Mutating a nanobody against a tRNA-intron lyase

The starting design was a nanobody that lay with all three CDR loops and part of its framework against the tRNA-intron lyase of Hepatospora eriocheir. All structures were predicted, and every verdict on binding was computed from their interfaces rather than measured.

Target sequence: MIDKQNSLKLVKDWIKSNNLYYTDGIKYGMDLLLYLDDPDKVHSTYGLIIYNEQITYEYLIALQRVCASCKKVLLIVKVGENEELEFLSVKRFNNL

Starting nanobody: QVQLQESGGGLVQAGGSLRLSCTYSGQTSGIAFMGWFRQAPGKERETVATILISVDNTQYADAVKGRFTISRDNAKDTVYLEMNSLKPEDTAVYYCASIGSLPKPSSKRNWGQGTQVTVSS

Here is the predicted structure of the unmutated complex.
Amino acid sequence: MIDKQNSLKLVKDWIKSNNLYYTDGIKYGMDLLLYLDDPDKVHSTYGLIIYNEQITYEYLIALQRVCASCKKVLLIVKVGENEELEFLSVKRFNNL
Amino acid sequence: QVQLQESGGGLVQAGGSLRLSCTYSGQTSGIAFMGWFRQAPGKERETVATILISVDNTQYADAVKGRFTISRDNAKDTVYLEMNSLKPEDTAVYYCASIGSLPKPSSKRNWGQGTQVTVSS
């Protein structure tokens, strides 16, 4: 299991290497905001939170309400041991 | 490596419709996103639409919301862009691209060759 700081770096590197954009998500209680285009031209489309074992379903539901009010989609990002990213919705997280 | 092949571009009158197709092959396991991008003359390439494969979430640039639809046919390994109510401002070369689940440098093999869409008034 990769710790959170390393996971965050891998996600940031993944975003940059794919010509996508991110900003800090702390204002919304998230790790990152992900943009499909230049943040100066568009609003963010996804709110990202790095998976860890301490995250509760109730906390994710609260974040999902924040995302919905701001027209963002909440994604949970799980970084596997092979550094492969897995993107989950709140619904799919609950079904694990 | 993922190979991408676009088709379906052409000349169409304003208000018309086109459907672009992108067939993907090769090492297609581990694709996180597929997307359509466009580049008009004298402008930078911009995102048009994306689909996040694992959760079937689609996103659109504001300029195309309500007019364009991205979709995927898993059986045919094909992603589509249905373009309706086309405007002259939609004139561009349209590119398909894939984004893998592993952190790695961008590669020109993750882009198709592009297909020209021209919308006349």

Residues are numbered sequentially along each chain, without an antibody scheme. In CDR1, Phe33 rested against the target's Trp14 and Tyr46. CDR2 lay across the target's strands, meeting Tyr46, Leu75 and Phe87, while framework residues covered the target's Leu36 loop. CDR3 ran between the target helix bearing Trp14 and the strand bearing Glu84 and Leu85. Each step mutated the best design so far, called the parent sequence, and was judged against it.

The first step combined I99L and G100Y in CDR3, and the variant scored far below the parent sequence. Ile99 had fitted against the target's Trp14, Asn18 and Leu20, and the Gly100 backbone had hydrogen-bonded to that same tryptophan. The variant could not be placed reliably. Reshaping one side chain while adding a ring next door may have disturbed the loop, but the two effects could not be separated.

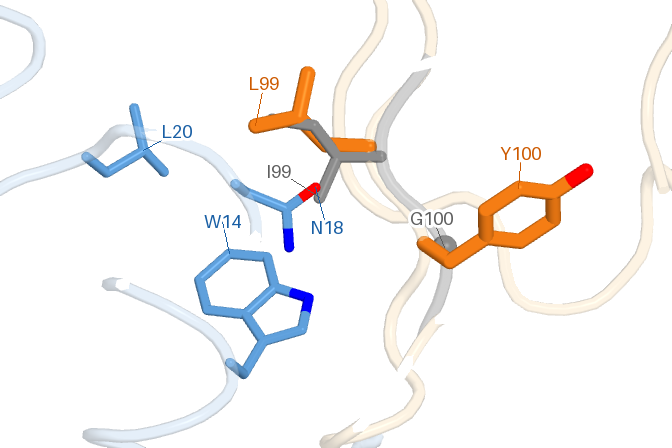
I99L and G100Y near target Trp14, Asn18 and Leu20, with old side chains gray, new ones orange and target residues blue. In every panel, a dashed line is a polar contact in that particular model; a bond that most other predictions lack is treated as absent in the text.

S107N, also in CDR3, left predicted binding about the same. Neither serine nor asparagine made a lasting contact with the target, which probably explains why exchanging these small polar residues mattered so little. The parent sequence was kept.

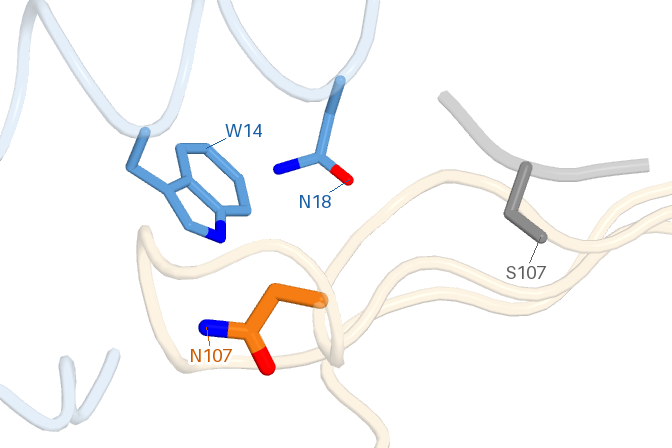
S107N near target Trp14 and Asn18, with the old binder laid onto the new pose.

Pairing L52F with I99T gave a poorer predicted binder. In CDR2, Phe52 kept leucine's contacts with target Leu75 and Phe87 and also reached Trp14 and Tyr46, while the smaller Thr99 lost touch with target Leu20. The nanobody shifted, and its Ser54 lost a hydrogen bond to the backbone of target Phe87. The ring's wider reach apparently did not make up for the disturbance, though either mutation could have caused the decline.

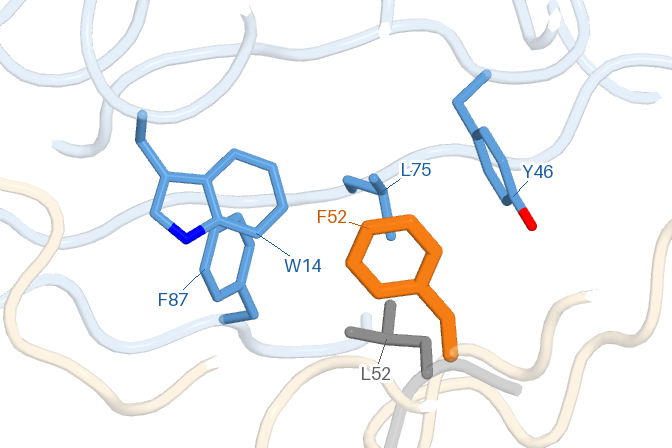
L52F among target Trp14, Tyr46, Leu75 and Phe87.

With T50R and S101E, the design fell far below the parent sequence. Thr50 of CDR2 had leaned on target Leu36, and Ser101 of CDR3 had lain against target Glu84 while pairing its backbone with Leu85. No dependable arrangement emerged for the variant. A long, charged arginine may have suited the leucine poorly, and the new glutamate may have been repelled by Glu84.

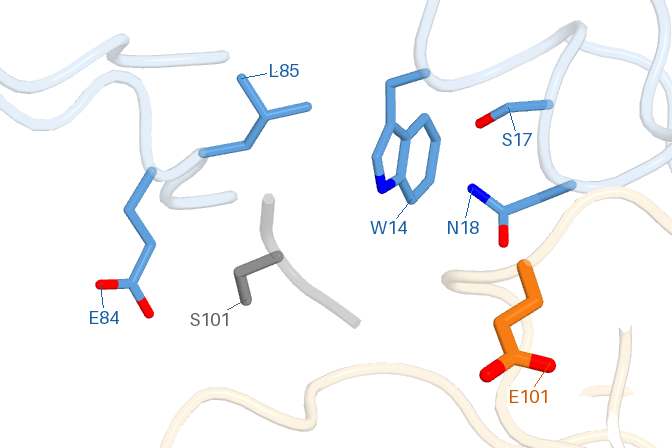
S101E laid onto the parent's pose, near target Trp14, Glu84 and Leu85.

T50V together with S54T made a poorer predicted binder. Val50 still touched target Leu36, and Thr54 preserved serine's hydrogen bonds to target Phe87 and Arg92. Elsewhere, the binder's Leu52 came away from Phe87, and its Ser101 traded packing against target Glu84 for a hydrogen bond. These modest rearrangements did not clearly explain the loss.

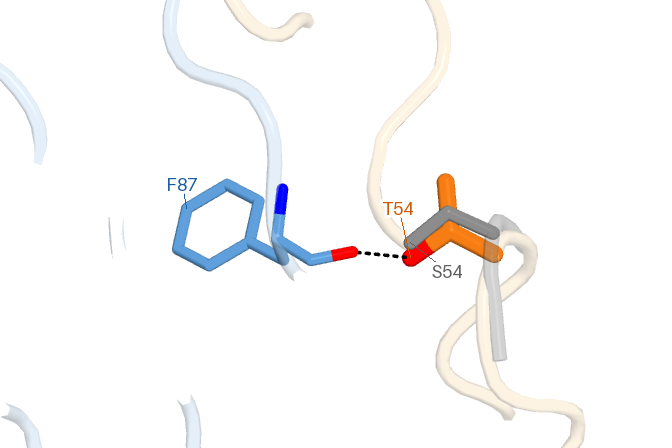
S54T beside target Phe87.

The next step, F33V with G100F, scored far below the parent sequence. The binder's Phe33 had spanned the target's Trp14 and Tyr46, and valine offers much less surface to such rings. Phenylalanine at position 100 also added bulk where the binder's backbone had bonded to Trp14. Either change could have hurt, and the modelled complex was too uncertain to show new contacts.

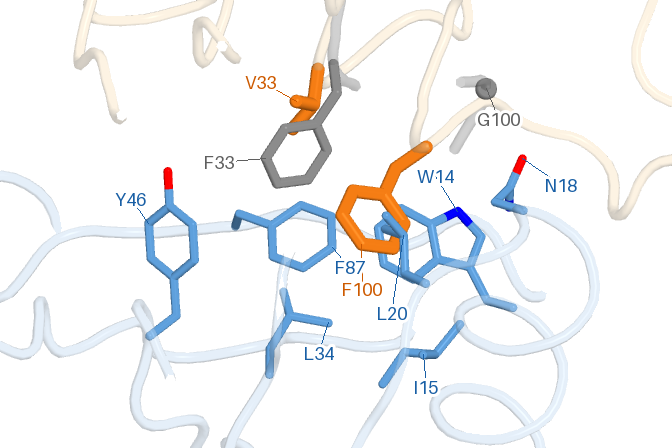
F33V and G100F laid onto the parent's pose, near target Trp14, Asn18, Tyr46 and Phe87.

S54F and N57W, both in CDR2, produced a much poorer predicted binder. Ser54 had hydrogen-bonded to the backbone of target Phe87, and Asn57 had bonded to target Tyr46 while touching Val73. The variant found no convincing position. Two large aromatic groups probably could not fit where short polar side chains had approached the strands closely.

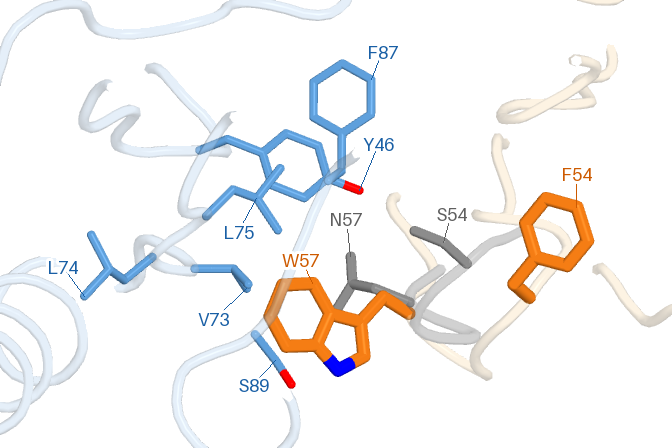
S54F and N57W laid onto the parent's pose, near target Tyr46, Val73, Leu75 and Phe87.

P103L, alone in CDR3, scored above the parent sequence. Proline had touched the target's Leu10 and Trp14. Leucine kept both, extended to target Glu83 and Leu85, and formed a backbone-to-backbone hydrogen bond with Glu83. Its longer side chain probably filled the hydrophobic space between helix and strand more fully, and unlike proline it has a backbone NH to donate. The binder's Ser101 also gained a hydrogen bond to target Glu84. P103L was carried forward.

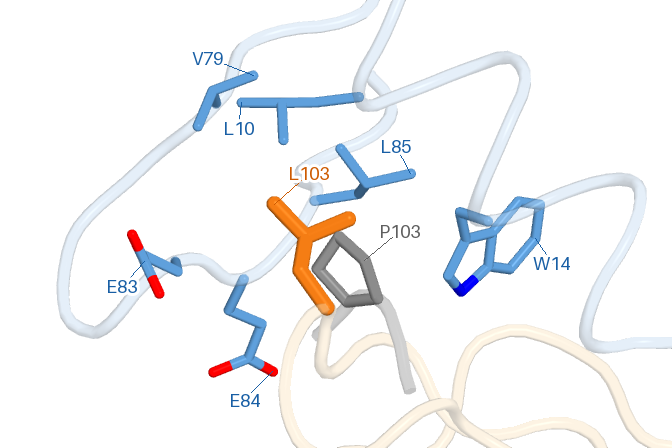
P103L among target Leu10, Trp14, Glu83 and Leu85.

The neighbouring mutation L102V was a poorer predicted binder than this new parent sequence. Leu102 had rested on target Glu84, whereas valine only grazed Trp14 and Glu83. The binder's Ser101 also stopped packing against Glu84, and its Ser54 lost the bond to target Arg92. Shorter and branched nearer the backbone, valine may have been unable to lie along the strand as leucine did.

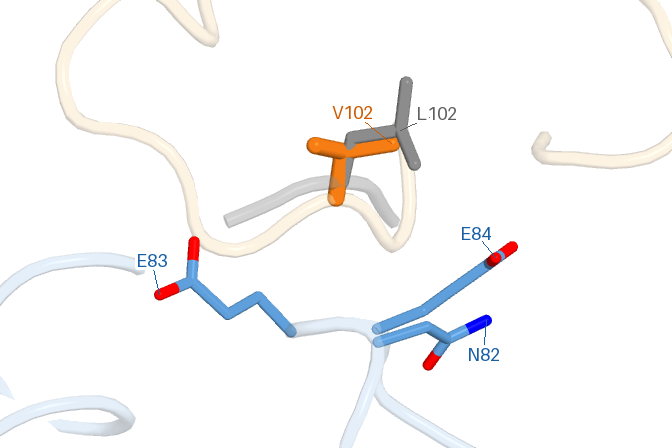
L102V beside target Asn82, Glu83 and Glu84.

Combining V55I with S107N yielded a better predicted binder, and both mutations joined the parent sequence. In CDR2, Val55 had contacted target Leu88 and Ser89, while isoleucine contacted Ser89 and Arg92. Ser107 had only brushed the target, and Asn107 held no steady contact. Since S107N had been neutral earlier, the larger hydrophobic residue at position 55 was the likelier cause, although it was not tested alone.

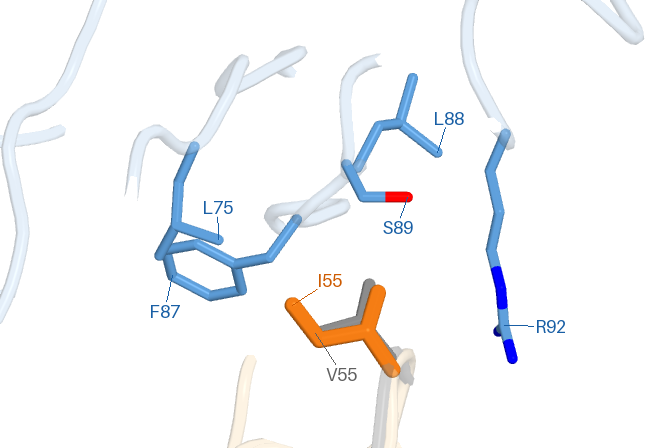
V55I near target Leu88, Ser89 and Arg92.

S54D scored far below the parent sequence. The hydrogen bonds from Ser54 to the target's Phe87 backbone and Arg92 gave way to glancing contact, and the binder's Asn57 came off target Val73. Aspartate might seem a natural partner for a nearby arginine, but its carboxylate cannot donate a hydrogen bond as a hydroxyl can. The site appeared to favor a small, neutral donor.

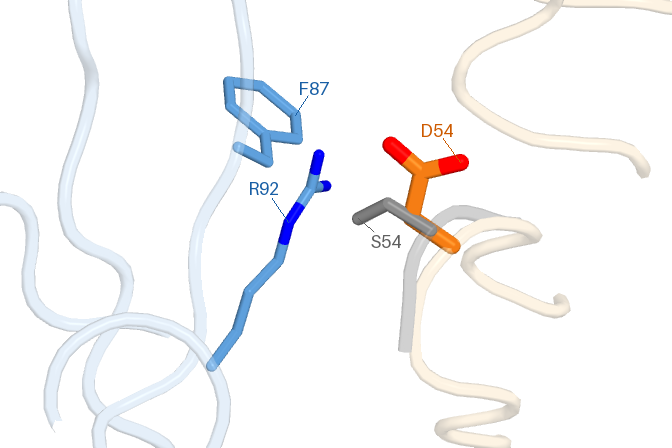
S54D beside target Phe87 and Arg92.

A much poorer predicted binder came from F33D with S101H, and its placement was unreliable. Phe33 had been lying against target Trp14, Leu36 and Tyr46, a largely nonpolar patch where burying a charge would be costly. Histidine, meanwhile, replaced a compact serine that had bonded to target Glu84 and Leu85. Both were plausible sources of harm.

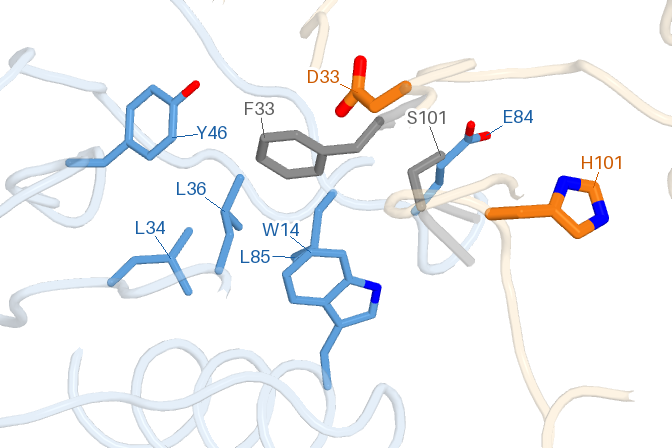
F33D and S101H laid onto the parent's pose, near target Trp14, Tyr46, Glu84 and Leu85.

G100Y, now made on its own, scored below the parent sequence. The backbone hydrogen bond to target Trp14 survived, but the ring gained no contact. The contacts did not explain the decline, though glycine may allow a loop shape that tyrosine strains. The steeper falls when position 100 changed alongside I99L or F33V hinted that those mutations added harm, but they arose from a different parent sequence.

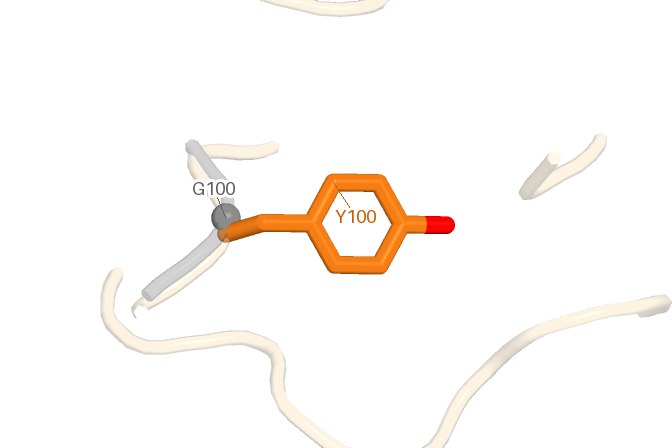
G100Y, with no target residue close enough to be drawn.

G30L with K108N scored about level with the parent sequence, and neither was kept. In CDR1, Leu30 skimmed target Glu84 just as glycine had. In CDR3, Asn108 made a backbone hydrogen bond to target Asn18, which lysine had scarcely touched, while the binder's Leu102 lost its contact with Glu84. The gain and loss may have offset each other.

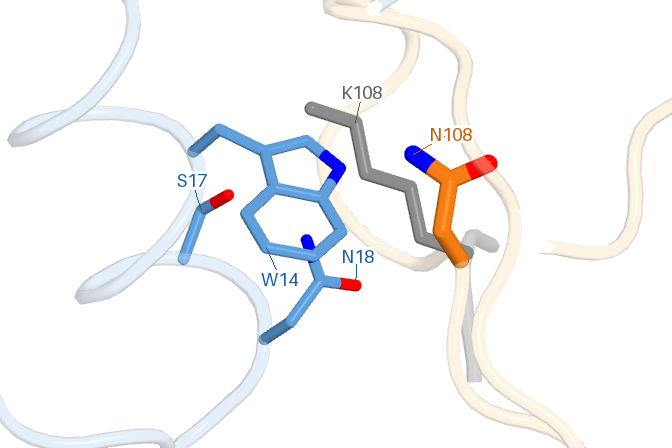
K108N near target Trp14, Ser17 and Asn18.

G30N with R109T gave a better predicted binder and became the parent sequence. Asn30 hydrogen-bonded to target Glu84, as neither glycine nor leucine had done. In CDR3, Arg109 had bonded only to the backbone of target Asn18, whereas Thr109 engaged both its backbone and its side chain. Other contacts adjusted, with the binder's Ala32 reaching target Trp14 and its Asn57 leaving Val73. Short polar residues seemed to suit these polar partners, although the credit could not be divided between them.

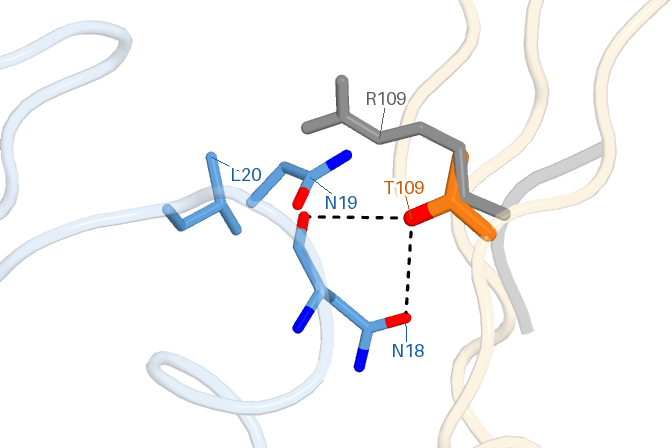
R109T beside target Asn18, Asn19 and Leu20.

The pair F33K and K108A scored far below the parent sequence, leaving no trustworthy model of the complex. Lys108 had made only faint contact with target Ser17 and Asn18, whereas Phe33 had pressed against target Trp14 and Tyr46. Putting a charge in place of that ring was therefore the more likely problem, though this step did not isolate it.

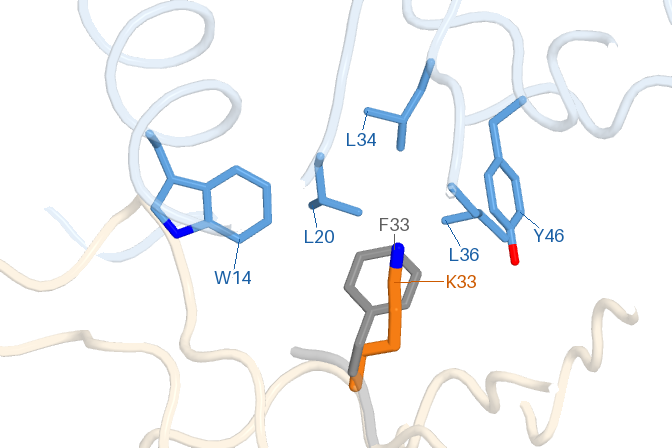
F33K laid onto the parent's pose, near target Trp14, Leu36 and Tyr46.

S54L combined with L103E was a much poorer predicted binder. Leucine removed the hydroxyl that had bonded to the backbone of target Phe87. Glutamate brought a negative charge to the position that had nestled among target Leu10, Trp14 and Leu85, close to the acidic Glu83. Either mismatch might account for the result, but the variant's contacts could not be established.

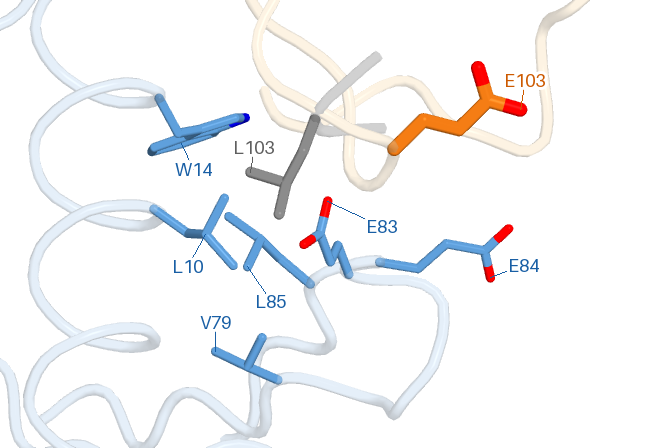
L103E near target Leu10, Trp14, Glu83 and Leu85.

A32P with L52R landed far below the parent sequence, without a settled position on the target. Ala32 had fitted against target Trp14 and Phe87, and Leu52 against target Tyr46, Leu75 and Phe87. Proline may have distorted CDR1, and arginine would have carried a charge into a hydrophobic cluster.

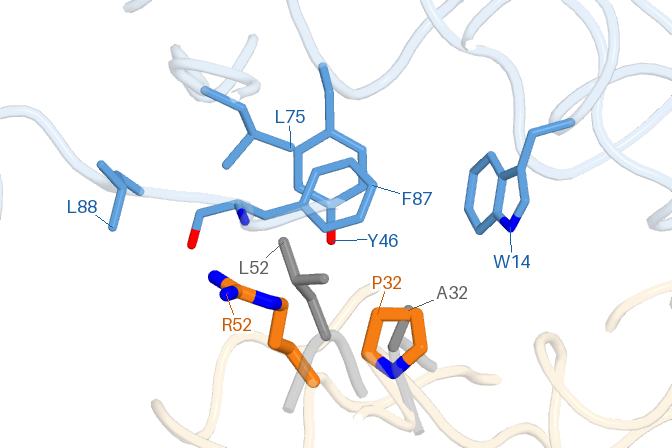
A32P and L52R laid onto the parent's pose, near target Trp14, Tyr46, Leu75 and Phe87.

The best design overall carried G30N, V55I, P103L, S107N and R109T. It was a far better predicted binder than the starting nanobody, and its interface was modelled with confidence.

Final nanobody: QVQLQESGGGLVQAGGSLRLSCTYSGQTSNIAFMGWFRQAPGKERETVATILISIDNTQYADAVKGRFTISRDNAKDTVYLEMNSLKPEDTAVYYCASIGSLLKPSNKTNWGQGTQVTVSS

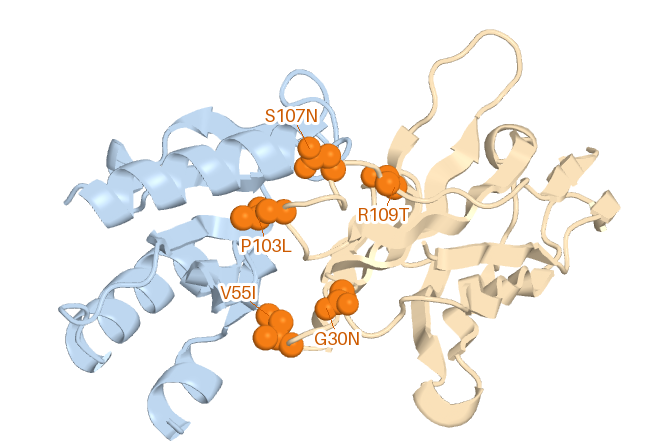
The final complex, with the target pale blue, the binder pale orange and side chains that differ from the start shown as orange spheres.

The predictions favored a binder that covers the target's Trp14, Tyr46, Leu75 and Phe87 with well-fitted nonpolar side chains. Ala32, Phe33, Leu52 and Ile99 filled that role, although each was changed only alongside another mutation. The clearest gain came from leucine at binder position 103, which bridged the target's helix and strand and added a backbone hydrogen bond. Leucine was also preferred to valine at 102, glycine to tyrosine at 100, and probably isoleucine to valine at 55.

Around this core, the predictions favored short, neutral hydrogen-bonding residues on the binder: Ser54 at the backbone of target Phe87, Asn57 at target Tyr46, Asn30 and Ser101 at target Glu84, and Thr109 at target Asn18. The evidence was firmest for Ser54, since every variant that replaced it scored lower. The changes to avoid were aspartate at 54 and, judging from paired mutations, charges at binder positions 33, 50, 52, 101 and 103, along with bulky rings where small residues lie close to the target's backbone.